# Residue replacements in a minibinder against an oxidoreductase

The target was an oxidoreductase, or possibly one domain of it.

Target sequence: MSQPNSAHTPQLVTRDGDIIPDGWTLLADDDTTGADGPFILGFERALRELDSRNGHYGVRVLPADDIRLLEPFLEKITLIEVAFPGYRDGRGYSTARILREDLGFTGIVRAVGDVLRDQLFYMLRCGFDEFLVKDKDPSQAITSAAKRFQTVYQGAADTNRPAWALRHTQA

Starting binder sequence: SEEEMQRRLYRFESRMFDLVYDNPFLLEQFFIIMGPLKEEFEAGELSEEELERRIEEVDRRLNELIRQQ

Computed backbone of the complex, before any changes:
Amino acid sequence: MSQPNSAHTPQLVTRDGDIIPDGWTLLADDDTTGADGPFILGFERALRELDSRNGHYGVRVLPADDIRLLEPFLEKITLIEVAFPGYRDGRGYSTARILREDLGFTGIVRAVGDVLRDQLFYMLRCGFDEFLVKDKDPSQAITSAAKRFQTVYQGAADTNRPAWALRHTQA
Amino acid sequence: SEEEMQRRLYRFESRMFDLVYDNPFLLEQFFIIMGPLKEEFEAGELSEEELERRIEEVDRRLNELIRQQ
Repeated sequence: MSQPNSAHTPQLVTRDGDIIPDGWTLLADDDTTGADGPFILGFERALRELDSRNGHYGVRVLPADDIRLLEPFLEKITLIEVAFPGYRDGRGYSTARILREDLGFTGIVRAVGDVLRDQLFYMLRCGFDEFLVKDKDPSQAITSAAKRFQTVYQGAADTNRPAWALRHTQA
Repeated sequence: SEEEMQRRLYRFESRMFDLVYDNPFLLEQFFIIMGPLKEEFEAGELSEEELERRIEEVDRRLNELIRQQ
């Protein structure tokens, strides 16, 4: 069960427990890109415009979006924000797994939306790097989840490790 | 030991999550069914034998739901 909703403003935290500023601007469909960046595009806008754009962008994806459609553009994308509209909507986990395991995406995968401490262990397992989490202590929330992750793999001797974790240890 | 029990539970939890994470119904059931077990374990309420019995019960219940999909 998720914790009760709190009045805390969501904070962006890395998998290492660092609270960082969000340096990205999400563009509305009618906004221009002439302002300061870096910019996050919606999924449909990214599909329409990335072929003709120079530089690097973020893309926000929703559960119904087919992430494989971004494959031709991945070299222009440095951040993918995966939205979780409700904590029980599990499609974002599949999106991250596809990005890491099938498409080989090496940029940042960020969880946004209804992101609570109860989900962080699973998000780490699926290859998420950054979390816009609603929690009174975001650094402790992710550090606790990472400790659980370490406990599983120290005892498992590689037989139960997710594929992205194996690739990271080889780097 | 408590460390061994924790590892057993988390490995089980991870395996079940891998089976259900891309099915919204199964994922919801996973959280509902796993939650009480995790709470009992964190409260120190389970012996090793009780933990294994509870894991087997949850395993059967989740696999039945998976099979029905």

All structures and binding effects described here were computed, and none is an experimental finding.

## Candidate 1: E13Y and F30L

Binder residues E13 and F30 both lay against target Y122, with E13 also hydrogen-bonding to it. Replacing them was predicted to diminish binding. No reliable complex emerged, but disturbing two partners of Y122 may have been costly. The starting design was retained.

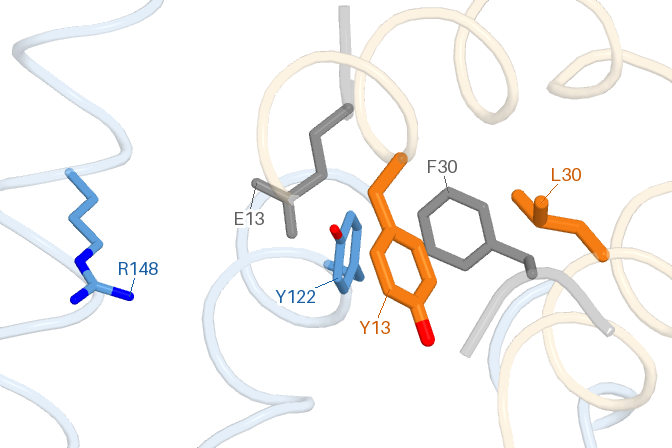
E13Y and F30L near target Y122 and R148, with old side chains gray, new ones orange and target residues blue. The close-ups each come from a single predicted structure, whose polar contacts are dashed; some don't hold up in repeat predictions, and the text doesn't count them.

## Candidate 2: Y10F and E28K

Y10 touched target R148, T151 and V152, while E28 formed a salt bridge with target R88. This candidate was predicted to bind worse and was dropped. Its placement was uncertain, though lysine could plausibly have repelled R88.

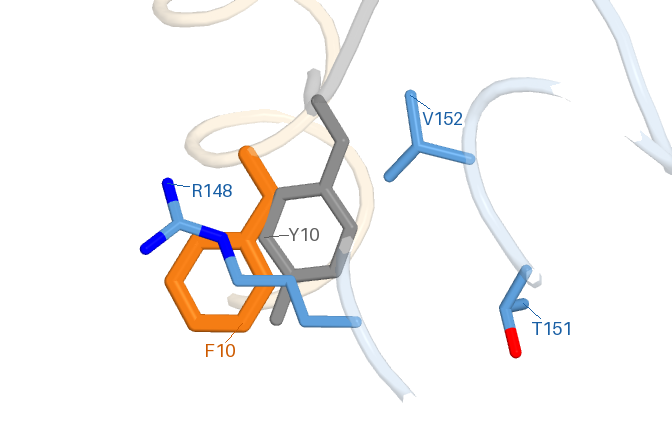
Y10F with target R148, T151 and V152.

## Candidate 3: R11Q and F30L

R11 grazed target V152, and F30 rested on target Y122. The pair was predicted to be neutral and was not kept. The binder shifted, Q11 brushed target T151, and L30 made no lasting contact, suggesting that the ring at position 30 was dispensable here.

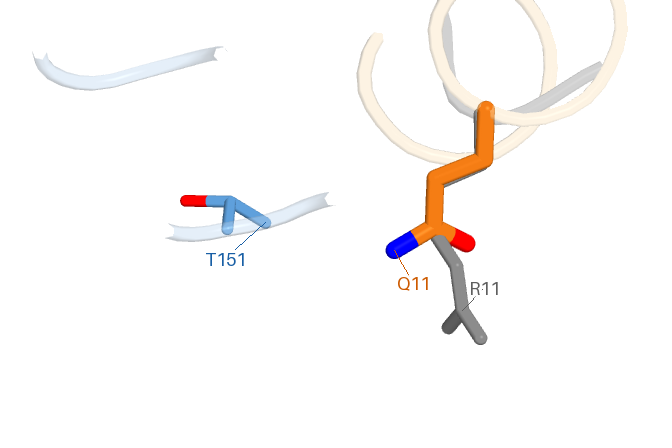
R11Q near target T151, with the old binder overlaid on the new pose.

## Candidate 4: S14T and F17Q

S14 touched target R125, and F17 lay against target Y93 and Y122. These replacements were expected to hurt binding and were discarded. The complex could not be modelled with confidence, but polar glutamine may have been a poor partner for the two tyrosine rings.

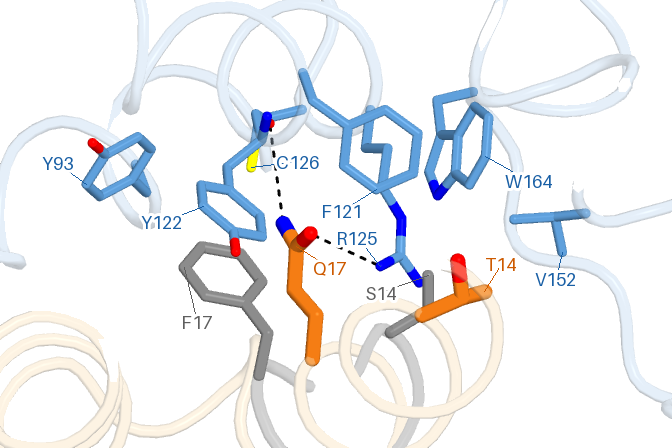
S14T and F17Q with target Y93, F121, Y122 and R125.

## Candidate 5: R11A and S14L

R11 made only glancing contact with target V152, and S14 touched only target R125. The candidate was predicted to bind far more tightly and became the best design so far.

A11 remained marginal, whereas L14 nestled among target F121, Y122, R125, F149, V152 and Y153. Binder Y10 also reached target F121. Filling this largely hydrophobic patch with leucine probably drove the gain, although neither replacement was tried alone.

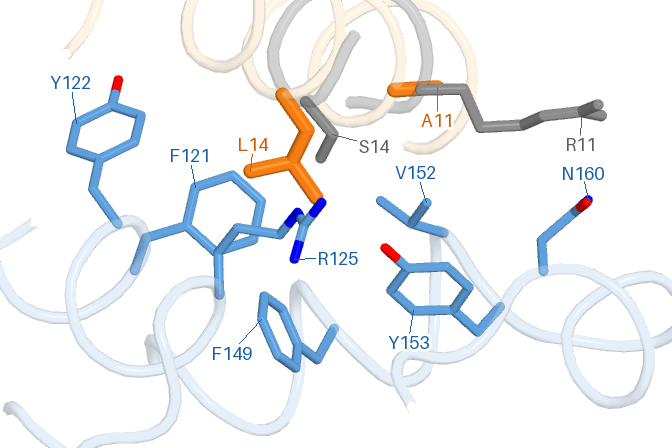
S14L and R11A with target F121, Y122, R125, F149, V152 and Y153.

## Candidate 6: Y10F and Y21F

Y10 now contacted target F121, R148 and T151, while Y21, in a binder loop, met target Y93, S94 and R97. Removing both hydroxyls was predicted to be deleterious, so candidate 5 stayed. F10 lost T151, and F21 traded Y93 and S94 for target R125 and C126. The hydroxyls may have helped position the rings.

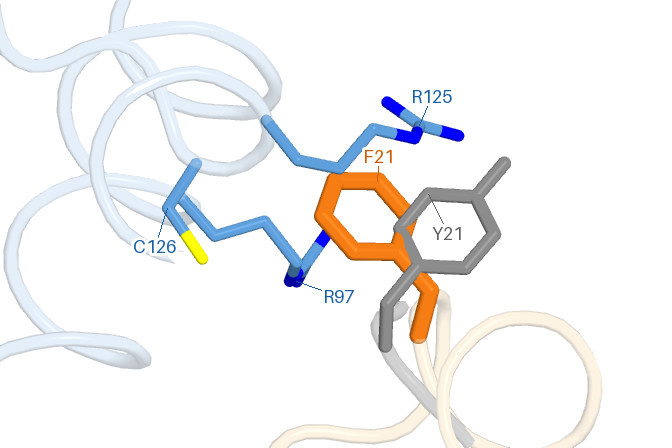
Y21F near target R97, R125 and C126, with the old binder overlaid on the new pose.

## Candidate 7: L9F and E39P

L9 had no consistent target contact, and E39 only brushed target M1. The replacements were predicted to boost binding and were carried forward. Neither new residue engaged the target. Binder E13 regained packing against target Y122, while binder Y10 and L14 lost target T151 and Y122, respectively. These exchanges did not clearly explain the gain.

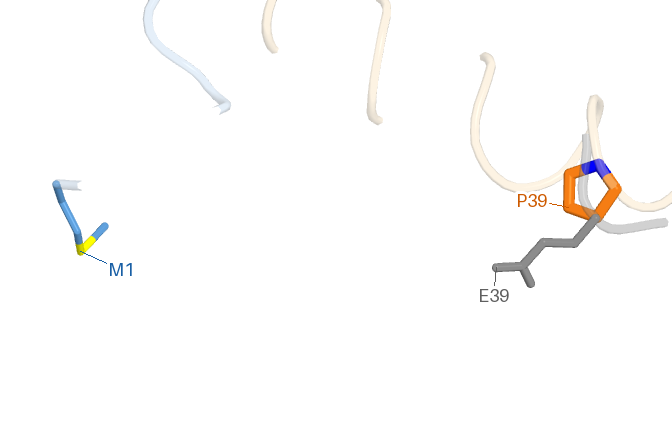
E39P near target M1.

## Candidate 8: D18Y and E28D

D18 formed salt bridges with target R97 and R125, and E28 both leaned on and paired with target R88. The candidate was predicted to bind much more weakly and was set aside.

Y18 touched both arginines and hydrogen-bonded to target E101, but could not offset their charge. The shorter D28 kept its salt bridge without the packing. Losing the negative charge at position 18 was the likelier cause.

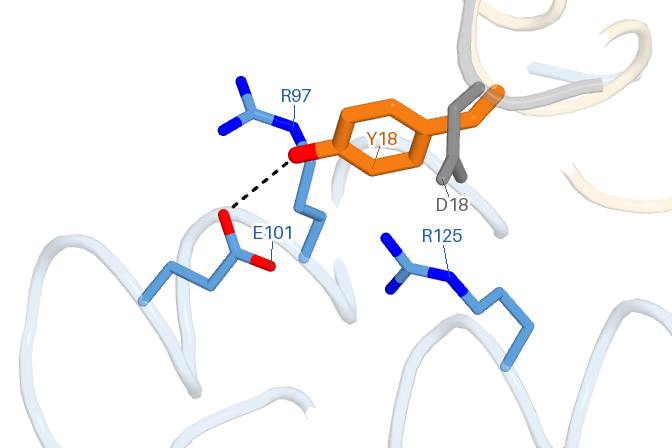
D18Y with target R97, E101 and R125.

## Candidate 9: F25Y and I32E

F25 and I32, in the binder's second helix, had no persistent target contacts. This candidate was predicted to bind better and became the best design so far. Y25 and E32 also stayed clear of the target, so contacts offered no explanation. More polar side chains may simply have suited these positions.

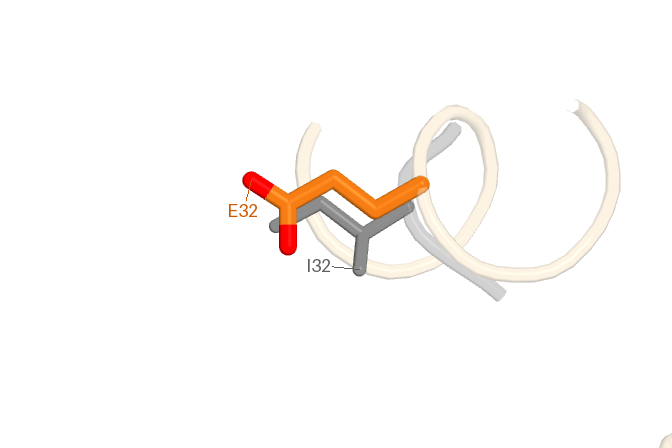
I32E, with no target residue close enough to show.

## Candidate 10: F17L and L27H

F17 spanned target Y93, Y122, R125 and C126, and L27 touched target Y93. The pair was predicted to diminish binding sharply and was rejected.

L17 retained only Y122, while H27 met target R88 and hydrogen-bonded to its backbone. Binder E13 lost its hold on Y122, although binder D18 and Y21 gained contact there. Leucine probably could not cover the surface that the aromatic ring had.

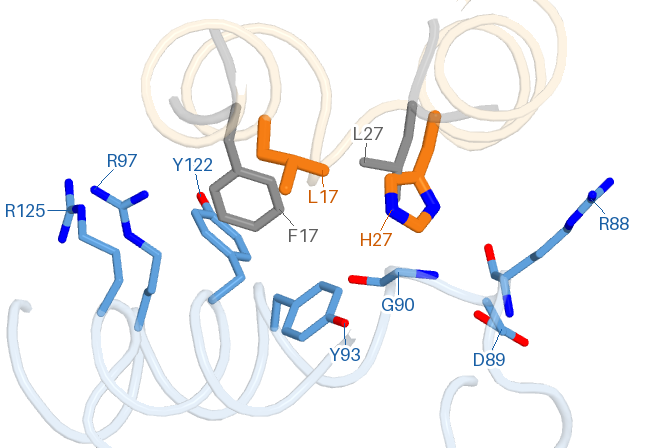
F17L and L27H with target R88, Y93, Y122 and R125.

## Candidate 11: R7E and E32P

R7 rested against target T151, while E32 had no regular partner. The replacements were predicted to leave binding about the same, so candidate 9 remained. E7 lost contact, P32 skimmed target R88, and the binder shifted. New hydrogen bonds from binder Y21 to target R97 and R125 may have balanced packing lost along the binder's first helix.

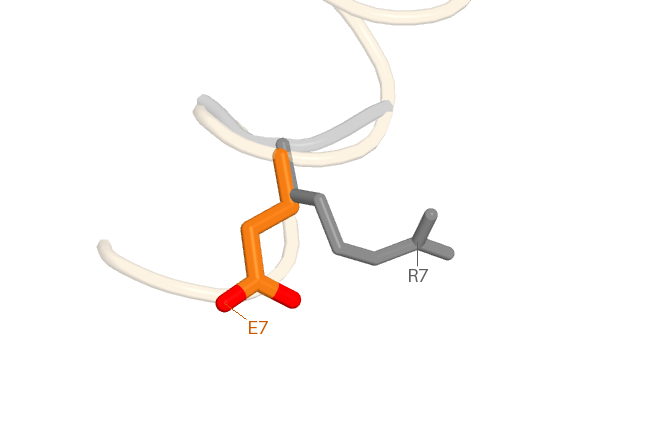
R7E, with the old binder overlaid on the new pose and no target residue close enough to show.

## Candidate 12: R7Q and Y10I

R7 touched target T151, and Y10 lay against target F121 and R148. The changes were expected to hurt binding and were not adopted. Q7 kept T151, I10 added target T151 and V152 to its predecessor's contacts, and binder E13 gained a salt bridge with R148. These additions left the decline unexplained, though tyrosine's flat ring may have fitted better.

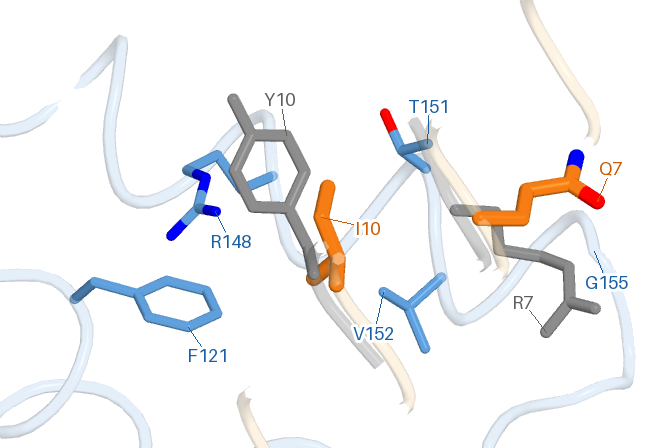
Y10I and R7Q with target F121, R148, T151 and V152.

## Candidate 13: Q6M and D18A

Q6 made no sustained target contact, whereas D18 paired with target R97 and R125. The candidate was predicted to bind far worse and was dropped. Neither new residue engaged the target. A new hydrogen bond from binder D22 to target S94 apparently could not compensate for the lost salt bridges, echoing candidate 8.

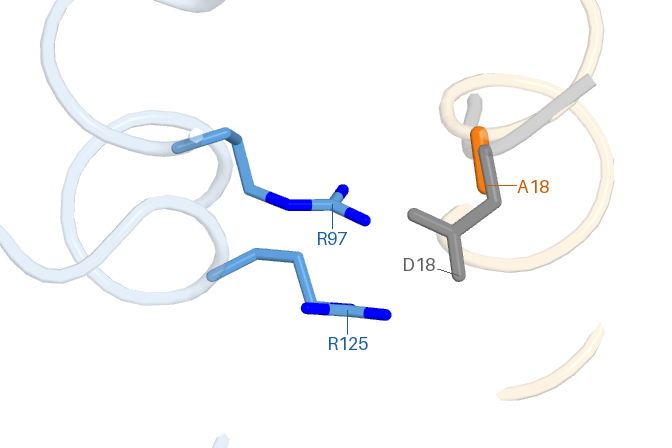
D18A with target R97 and R125.

## Candidate 14: Y10M and A11E

Y10 contacted target F121 and R148, and A11 sat at the fringe of target V152. These replacements were predicted to be strongly deleterious and were discarded.

M10 exchanged F121 for target T151 and V152, while E11 stayed peripheral. Binder R7 lost T151, and binder L14 lost target F149. Looser hydrophobic packing, or a new charge beside it, may have been responsible.

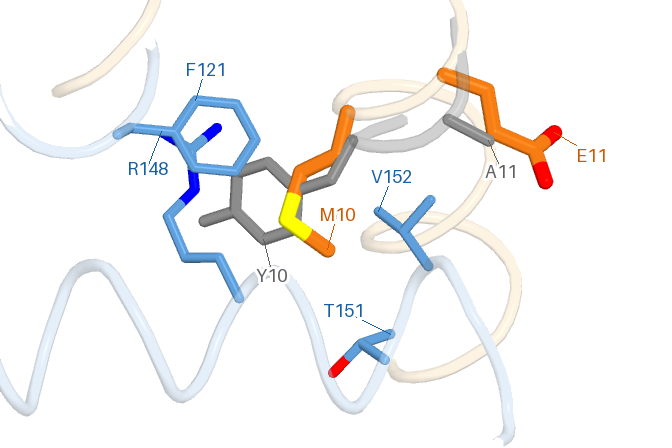
Y10M and A11E with target F121, R148, T151 and V152.

## Candidate 15: L14D and Y21I

L14 sat among target F121, R125, F149 and V152, while Y21 touched target S94 and R97. Replacing both was predicted to diminish binding greatly, and candidate 9 stayed.

The binder shifted. D14 formed salt bridges with target R125 and R148 but lost F149 and V152, and binder D18 lost R97. I21 touched R97 and target C126, with a backbone hydrogen bond to S94. The new salt bridges probably could not repay the cost of placing a charge against a hydrophobic patch.

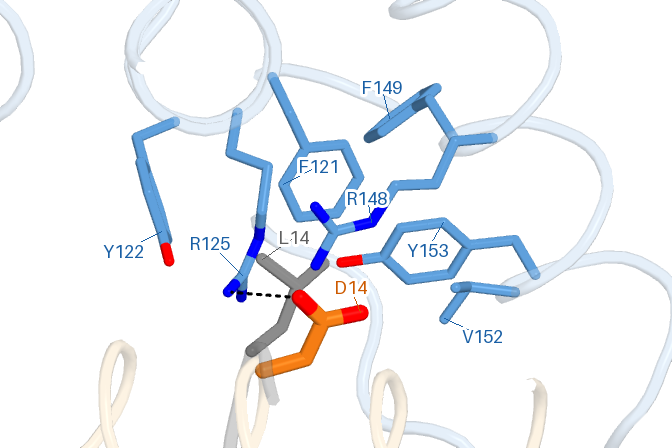
L14D with target F121, R125, R148, F149 and V152.

## Candidate 16: E13N and F17V

E13 lay against target F121 and Y122, hydrogen-bonding to the latter, and F17 covered target Y93, Y122, R125 and C126. The candidate was predicted to bind much more weakly and was not kept. No dependable structure resulted, but both shorter side chains may have fallen short of Y122.

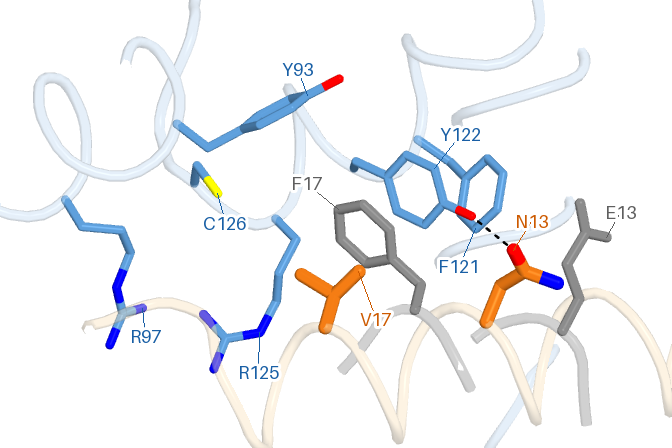
F17V and E13N with target Y93, F121, Y122, R125 and C126.

## What this target wants from a binder

Candidate 9 was the best overall, carrying L9F, R11A, S14L, F25Y, I32E and E39P. It was predicted to bind far better than the starting design, with a confidently modelled interface.

Final binder sequence: SEEEMQRRFYAFELRMFDLVYDNPYLLEQFFEIMGPLKPEFEAGELSEEELERRIEEVDRRLNELIRQQ

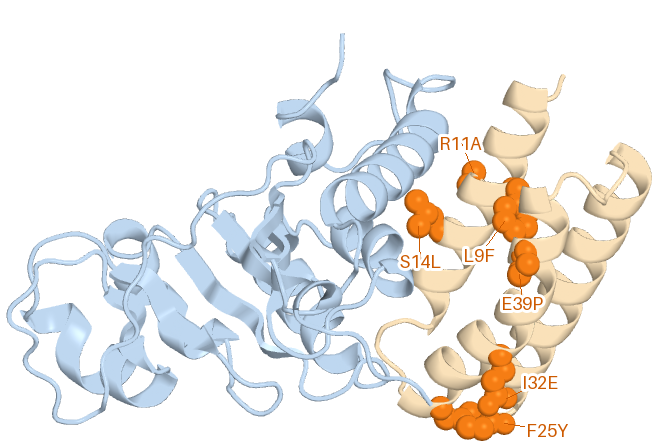
The final complex, with the target pale blue, the binder pale orange and side chains that differ from the start as orange spheres.

Replacements always came in pairs, so preferences at individual positions were inferred. The predictions favored three main features on the binder's first helix: leucine at 14 against the hydrophobic patch of target F121, F149 and V152; an aromatic ring at 17 across target Y93 and Y122; and a negative charge at 18 between target R97 and R125.

Around these, they favored keeping binder Y10 against target F121 and R148, binder E13 hydrogen-bonded to target Y122, binder Y21 beside target S94 and R97, and binder E28 paired with target R88. Binder positions 7, 11 and 30 appeared more tolerant.

The changes to avoid, according to the predictions, were a charge at 14, a smaller or polar side chain at 17, a neutral one at 18, and loss of either tyrosine at 10 or 21, even when a replacement brought new contacts.